The starting design was a 64-residue minibinder against a peptidyl-prolyl cis-trans isomerase, and it had no well-defined modelled position on that target. All structures and outcomes here came from a structure prediction model, and none was tested by experiment.

Target sequence: MKVATISTNKGDIRLELFADKAPKTVANFEKLASEGFYDGLKFHRVIEDFMIQTGCPNGTGTGGPGYTFEDEFHPELKHSGPGVLSMANAGPNTNGSQFFITHVKTDWLDGKHSVFGQVIGDSQDVVDSIQQGDVMEKVSVTEE

Starting binder sequence: EDDEDDEENYKLASDIFEAMKRAYKEGKKELIEKLFDKLKTDVPYGPIGTPVVIEAAEYLKEKQ

Here is the predicted structure of the unmutated complex.
Amino acid sequence: MKVATISTNKGDIRLELFADKAPKTVANFEKLASEGFYDGLKFHRVIEDFMIQTGCPNGTGTGGPGYTFEDEFHPELKHSGPGVLSMANAGPNTNGSQFFITHVKTDWLDGKHSVFGQVIGDSQDVVDSIQQGDVMEKVSVTEE
Amino acid sequence: EDDEDDEENYKLASDIFEAMKRAYKEGKKELIEKLFDKLKTDVPYGPIGTPVVIEAAEYLKEKQ
């Protein structure tokens, strides 16, 4: 099982990554994490009872990794509850580095944003505690 | 500059949606409609992550 650990100033967020169902999206996230791309980036958009958003290299919401890639949808991967890990975008096929994690079910996003993971264990409490300006101190991916 | 405009648009989108959520909880349907109209008028579609907010606002407006 491929697990992302996002170490924040509020604690660790642990996520299962769906490498079998969303291989391209997971590979992109893993590559950027291994390069230290996410280390030190802020949660630049946090909306109560909706989601937390991060992964922007300039901290303003306007940045990405210098490339985009196509959407990767899977019928079993949906915004079905809290703790869903999914890609932010600027419309169809504009995935880059920015992602969000849900506070609640957001199933109106299904088919529009590529789901690629979910929170595991009890670390949803950390997700729910994140405020705008909080920081991902380190992002790592391990096999467990 | 362009980055500063994008930050302002990012904040405006979030602020409008937060107000829409409050209006929804209070049952203020006319206010939701006005806030959604403001969102569509004042917020450019293009910045990364803005469609997530617009899509949520559309859902909220439709469900009231």

Each trial mutated the binder, building on the best design so far and being compared with it.

## Trial 1: Y10M

Benchmarked against the starting design, Y10M ranked lower for predicted binding. A flexible methionine replaced an aromatic ring in helix 1, but neither version settled reliably on the target, so no contact could explain the loss. The mutation was dropped.

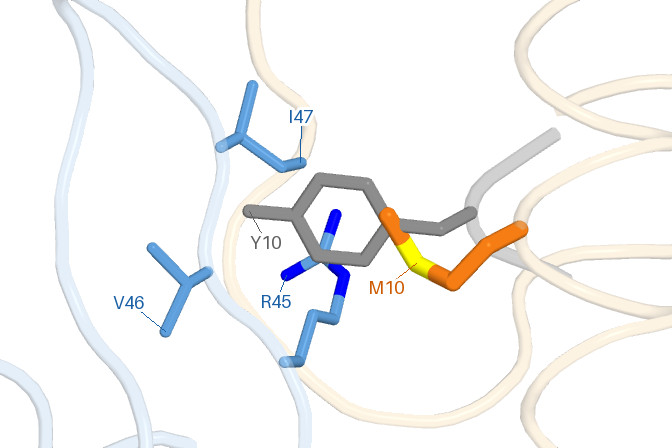
Y10M near target R45, V46 and I47, with the old binder laid onto the new pose (old side chain gray, new one orange, target residues blue). The close-ups each come from a single predicted structure, whose polar contacts are dashed; some don't hold up in repeat predictions, and the text doesn't count them.

## Trial 2: P51L and E55N

The P51L/E55N variant behaved in the model as a weaker binder. Helix 3 lost a rigid proline and a negative charge, and the binder's placement remained uncertain. Neither mutation was kept.

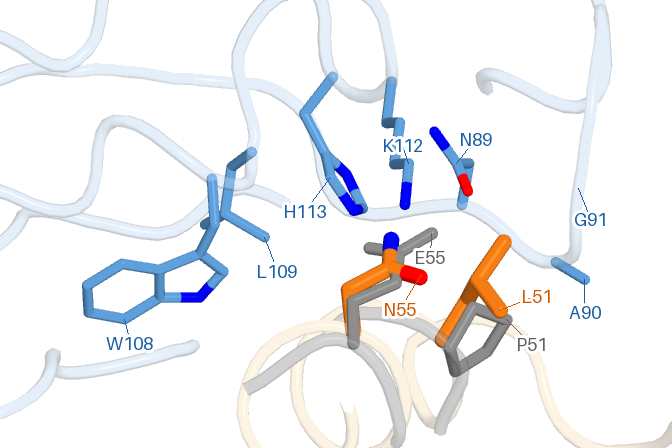
P51L and E55N with target N89, A90, W108, K112 and H113.

## Trial 3: P51Y

With P51Y, the binder was expected to bind the target less well. The large aromatic side chain in helix 3 produced no dependable interface to interpret, and proline stayed.

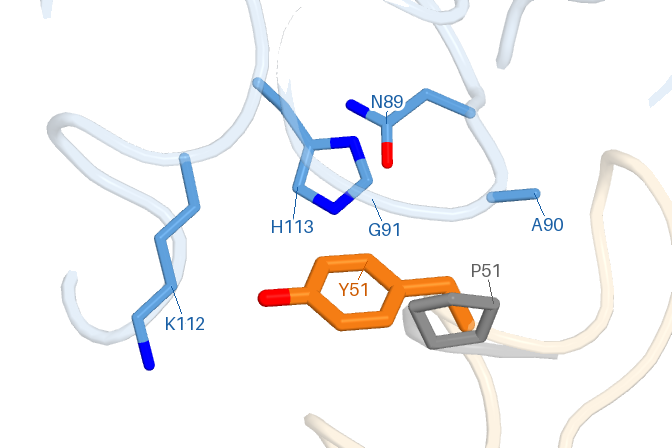
P51Y with target N89, A90, G91, K112 and H113.

## Trial 4: A56P

Per the model, A56P probably lowered affinity. Proline lacks the backbone NH that helical hydrogen bonding needs and may have disturbed helix 3, though there were no trustworthy contacts to judge by. Alanine was retained.

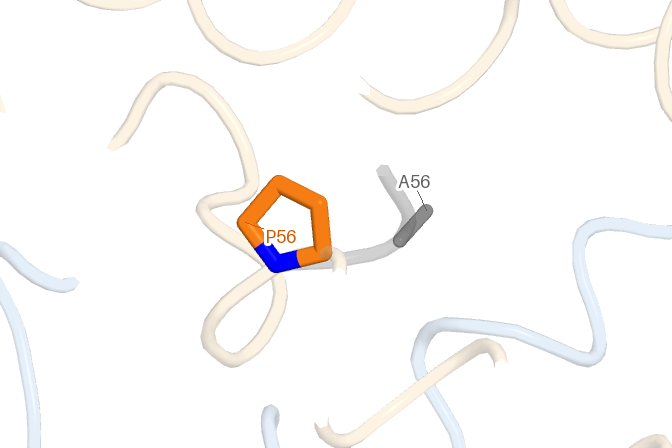
A56P, with the old binder laid onto the new pose and no target residue near enough to draw.

## Trial 5: Y59D

Set against the starting design, Y59D ranked lower for predicted binding. A small carboxylate replaced an aromatic ring in helix 3, and the binding position was still unresolved. The starting design remained the best design so far.

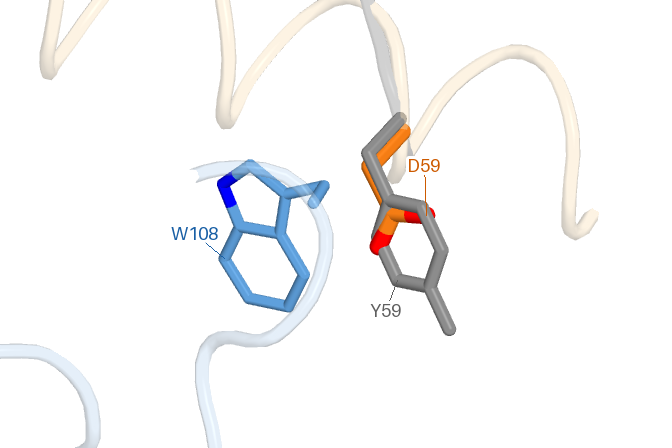
Y59D with target W108.

## Trial 6: Y10M and F17L

The Y10M/F17L variant behaved as an improved binder in the prediction. A definite interface appeared along helix 1, where binder M10 lay against target H44 and R45, and binder L17 met the hydrophobic target pair I47 and F50.

Y10M alone had lost ground in trial 1, so the gain came from F17L or from the combination. Leucine may have fitted against that hydrophobic pair more easily than a rigid phenyl ring. Both mutations were carried forward.

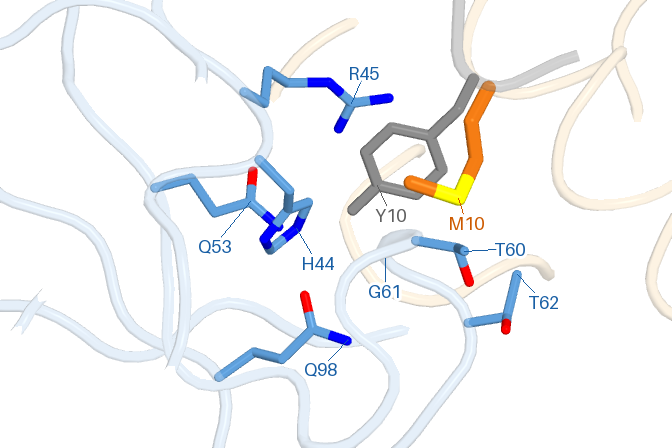
Y10M with target H44, R45, T60, G61 and T62.

## Trial 7: K21M, I48V and Y59H

With K21M, I48V and Y59H together, the binder was predicted to bind better. In helix 1, K21 had hydrogen-bonded to the backbone of target E48, whereas M21 rested against target D49, which also gained a salt bridge from binder K25. In the binder's loop, I48 had contacted target Q98, and the smaller V48 reached target A88 and N89 as well. In helix 3, H59 preserved the tyrosine's contact with target W108.

The shorter valine may have let the loop sit more snugly, but no mutation could be credited separately. All three were kept.

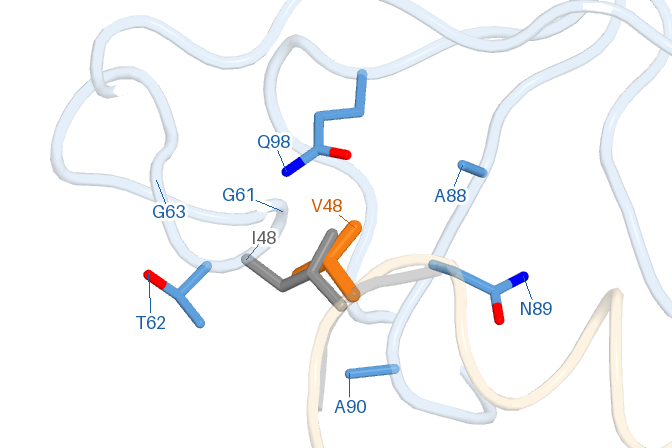
I48V with target G61, A88, N89 and Q98.

## Trial 8: V52L

Per the model, V52L probably boosted affinity. In helix 3, valine already sat against target F100, L109 and H113, and leucine held those contacts while extending to target M51. The extra carbon apparently filled this largely hydrophobic pocket more completely, and leucine also suits a helix better than valine does. This variant became the best design so far.

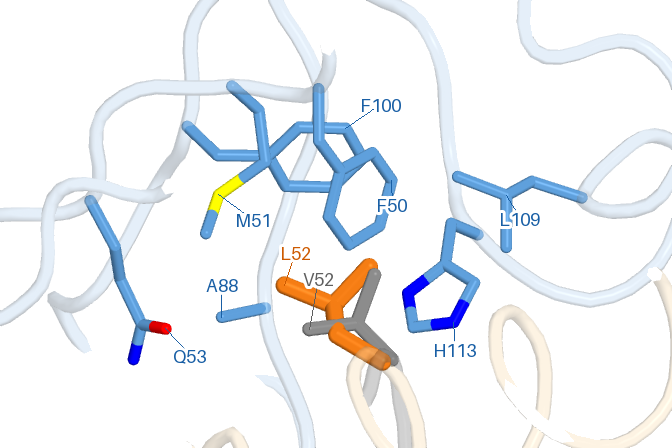
V52L with target M51, F100, L109 and H113.

## Trial 9: S14Y and P51E

Benchmarked against the best design so far, S14Y/P51E ranked far lower for predicted binding. In helix 1, S14 had hydrogen-bonded to target R45, whereas Y14 lay against R45 and target I47 without that bond. In helix 3, P51 had nestled against target N89 and A90, but E51 only grazed target N89 and G91.

Although binder M21 gained target F50, binder M10 lost target H44 and T60, and binder V53 lost target R45. These scattered changes suggested that the binder had shifted, whether through the tyrosine's bulk, the loss of proline or both. The pair was discarded.

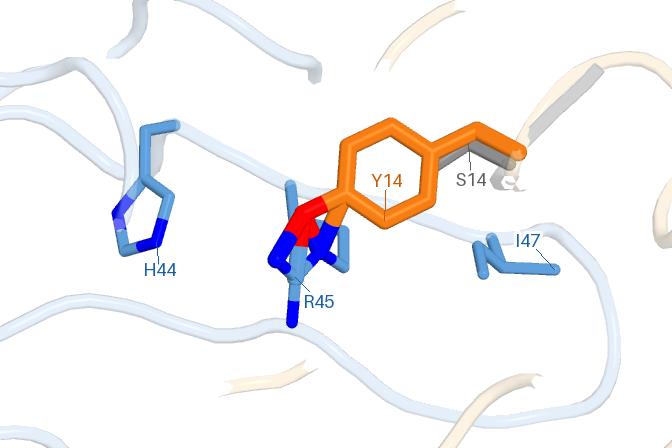
S14Y with target H44, R45 and I47.

## Trial 10: S14T and L52R

The S14T/L52R variant behaved in the model as a severely compromised binder. It no longer had a reliable position, leaving no defined counterpart to S14's hydrogen bond with target R45 or L52's pocket contacts. Arginine's charge among target M51, F100 and L109 was the likelier cause, although the threonine could have contributed. Neither mutation was kept.

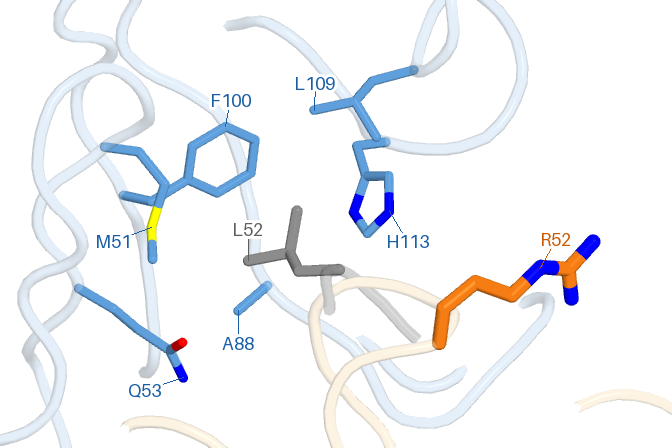
L52R with target M51, F100, L109 and H113, with the variant laid onto the earlier design's pose.

## Trial 11: D6E, M10T and K25E

With D6E, M10T and K25E, all in helix 1, the binder was expected to bind worse. E6 touched target T62 just as D6 had. T10 hydrogen-bonded to the backbone of target T60 but gave up methionine's packing against target H44 and T60. E25 put a negative charge beside target D49, where lysine had formed a salt bridge. Lost packing and charge repulsion were both plausible causes, and the set was dropped.

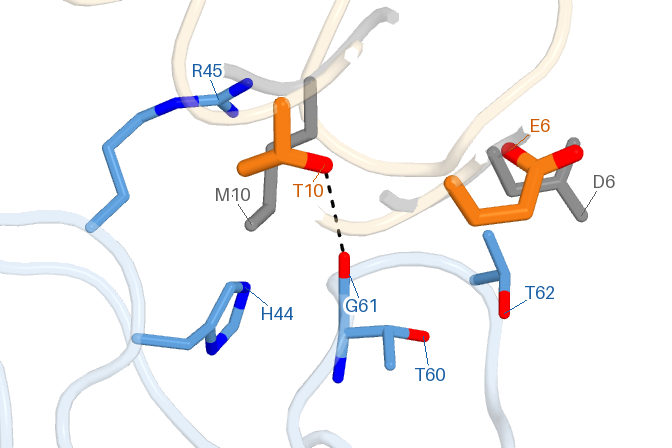
M10T and D6E with target H44, R45, T60 and T62.

## Trial 12: S14D

Per the model, S14D probably left affinity about the same. Serine's hydrogen bond to target R45 became a salt bridge, the aspartate packed against target R45 and I47, and binder M10 also gained packing with R45. The cost of stripping water from a carboxylate may have offset these additions. Either small polar residue seemed acceptable, and serine stayed.

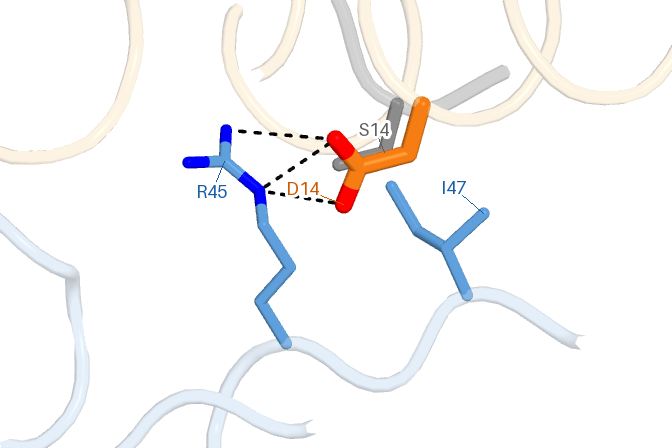
S14D with target R45 and I47.

## Trial 13: L52K

Measured against the best design so far in the model, L52K ranked far lower for predicted binding. Leucine had contacted target M51, F100, L109 and H113, but with lysine the whole binder lost its defined placement. This single mutation echoed the arginine variant of trial 10, supporting the inference that the pocket could not accommodate a positive charge. Leucine was retained.

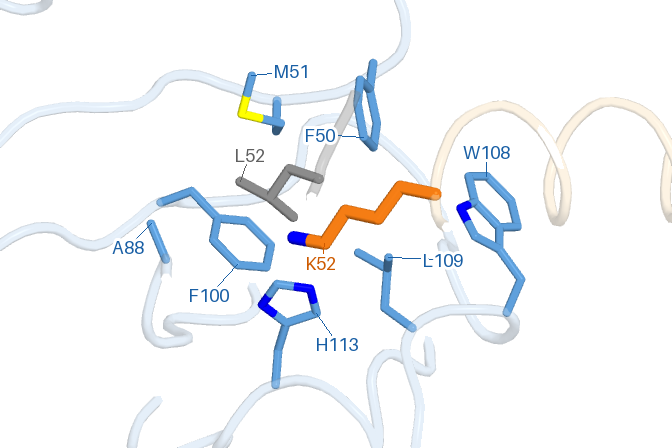
L52K with target F50, M51, F100, L109 and H113, with the variant laid onto the earlier design's pose.

## Trial 14: D6A and P51Y

The D6A/P51Y variant behaved in the prediction as roughly equivalent to the best design so far. D6 had leaned on target T62, whereas A6 only brushed target T60 and T62. Y51 contacted target A90 and G91 in place of proline's N89 and A90, and binder E55 lost its packing with target K112.

Unless the effects cancelled, neither original side chain was essential. P51Y had been unfavorable in trial 3, but in a binder without an established interface. Neither mutation was adopted.

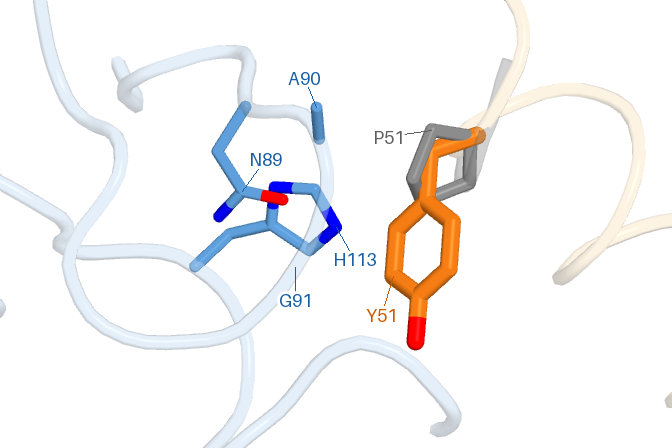
P51Y with target N89, A90, G91 and H113.

## Trial 15: P47E

With P47E, the binder was predicted to bind the target better. The loop proline had made only glancing contact with target N89 and A90. Glutamate instead formed a salt bridge with target R45 and lay against target G61. A position that had offered little now supplied a complementary charge, apparently without sacrificing an important contact. The mutation was carried forward.

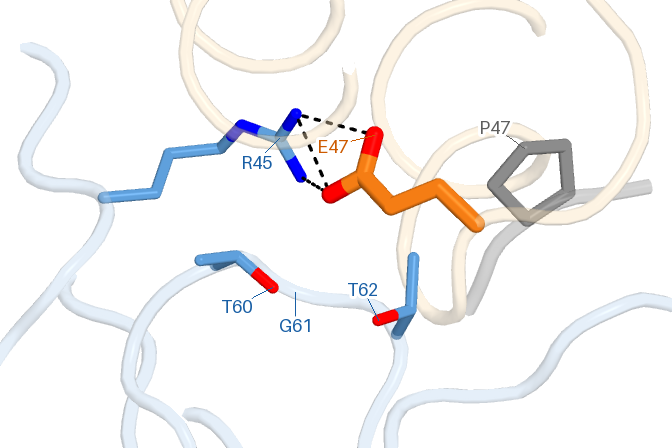
P47E with target R45, T60, G61 and T62.

## Trial 16: D3E

Per the model, D3E probably made little difference to affinity. Near the start of helix 1, aspartate skimmed target T60, and the longer glutamate skimmed target N58 and T60. Both carried the same charge at the fringe of the interface, which likely explained the tie. Aspartate stayed.

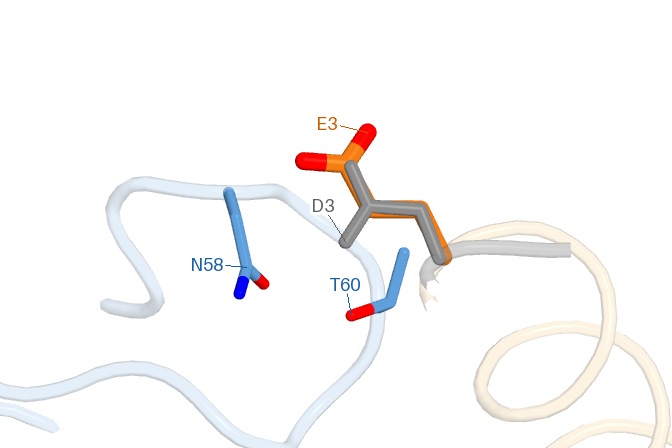
D3E with target N58 and T60.

## Trial 17: G49E

Compared with the best design so far, G49E ranked far lower for predicted binding. The loop glycine had made a backbone-to-backbone hydrogen bond with target N89. E49 instead formed a backbone hydrogen bond with target R45 and contacted target G61. Binder V48 lost its backbone bond to target G61 and its packing on target A88, while binder M10 lost its backbone hydrogen bond with target R45.

Glycine's small size and conformational freedom probably let the loop lie close to the target, so that adding this side chain displaced several interactions at once. The mutation was rejected.

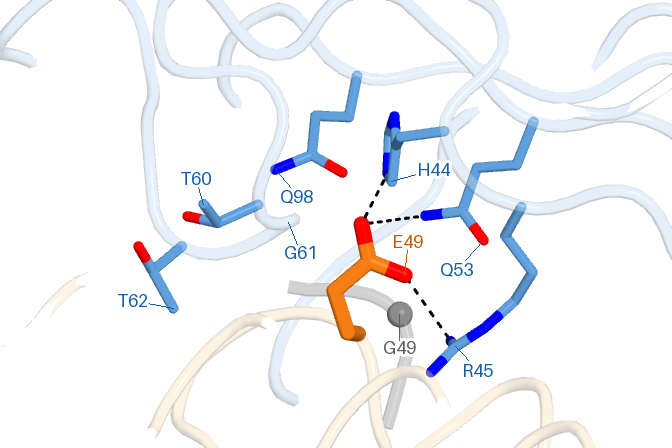
G49E with target R45, Q53, G61 and Q98.

## Trial 18: K25R

Variant K25R behaved in the model much like the best design so far. Lysine's salt bridge to target D49 disappeared, and arginine found no lasting partner. The bridge therefore seemed to contribute little, which suggested that its loss alone did not explain trial 11. Lysine was kept.

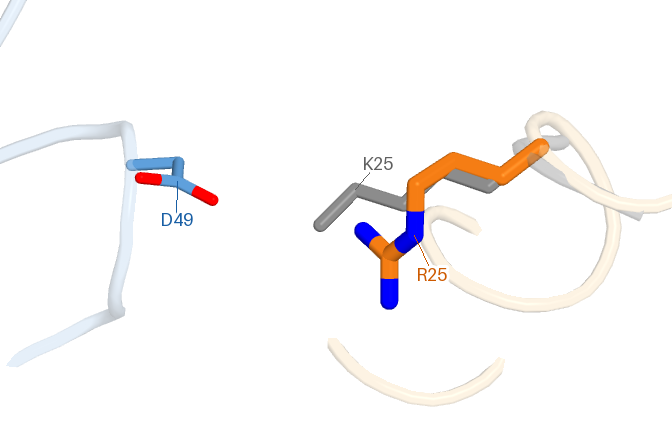
K25R with target D49.

## What the predictions favored

The best design overall came from trial 15 and carried Y10M, F17L, K21M, P47E, I48V, V52L and Y59H. It ranked far above the start for predicted binding and had a confidently modelled interface.

Final binder sequence: EDDEDDEENMKLASDILEAMMRAYKEGKKELIEKLFDKLKTDVPYGEVGTPLVIEAAEHLKEKQ

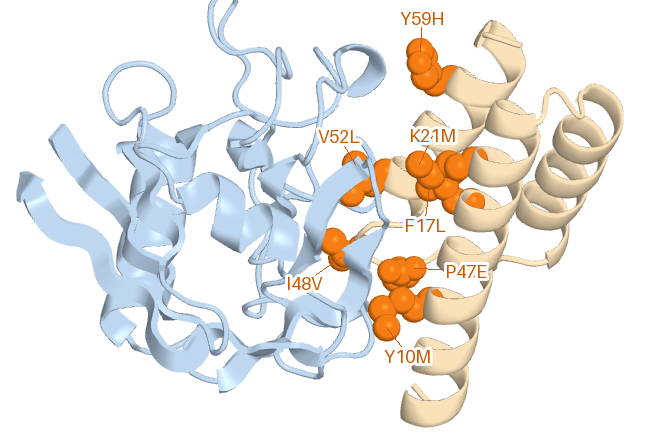
The whole final complex, with the target pale blue, the binder pale orange and side chains that differ from the start as orange spheres.

In helix 3, the predictions favored an aliphatic side chain at binder position 52, with leucine preferred to valine in the pocket formed by target F50, M51, F100, L109 and H113. Binder A56 and H59 lay against target W108, and binder E55 hydrogen-bonded to target H113, although their individual contributions to that interface were not established.

In helix 1, they favored the nonpolar pairing of M10, against target H44 and T60, with L17, against target I47 and F50. Between these, a small polar serine or aspartate at position 14 suited target R45. In the binder's loop, they favored glutamate at 47 to pair with the same arginine, and glycine at 49, which with V48 hydrogen-bonded to the target's backbone. Binder positions 3, 6 and 25 appeared more forgiving.

The clearest things to avoid, according to the predictions, were a positive charge at binder position 52 and glutamate in place of binder G49. Tyrosine at 14 with glutamate at 51 was also strongly disfavored, while threonine at 10 and an acid facing target D49 were suspect only as part of a combination.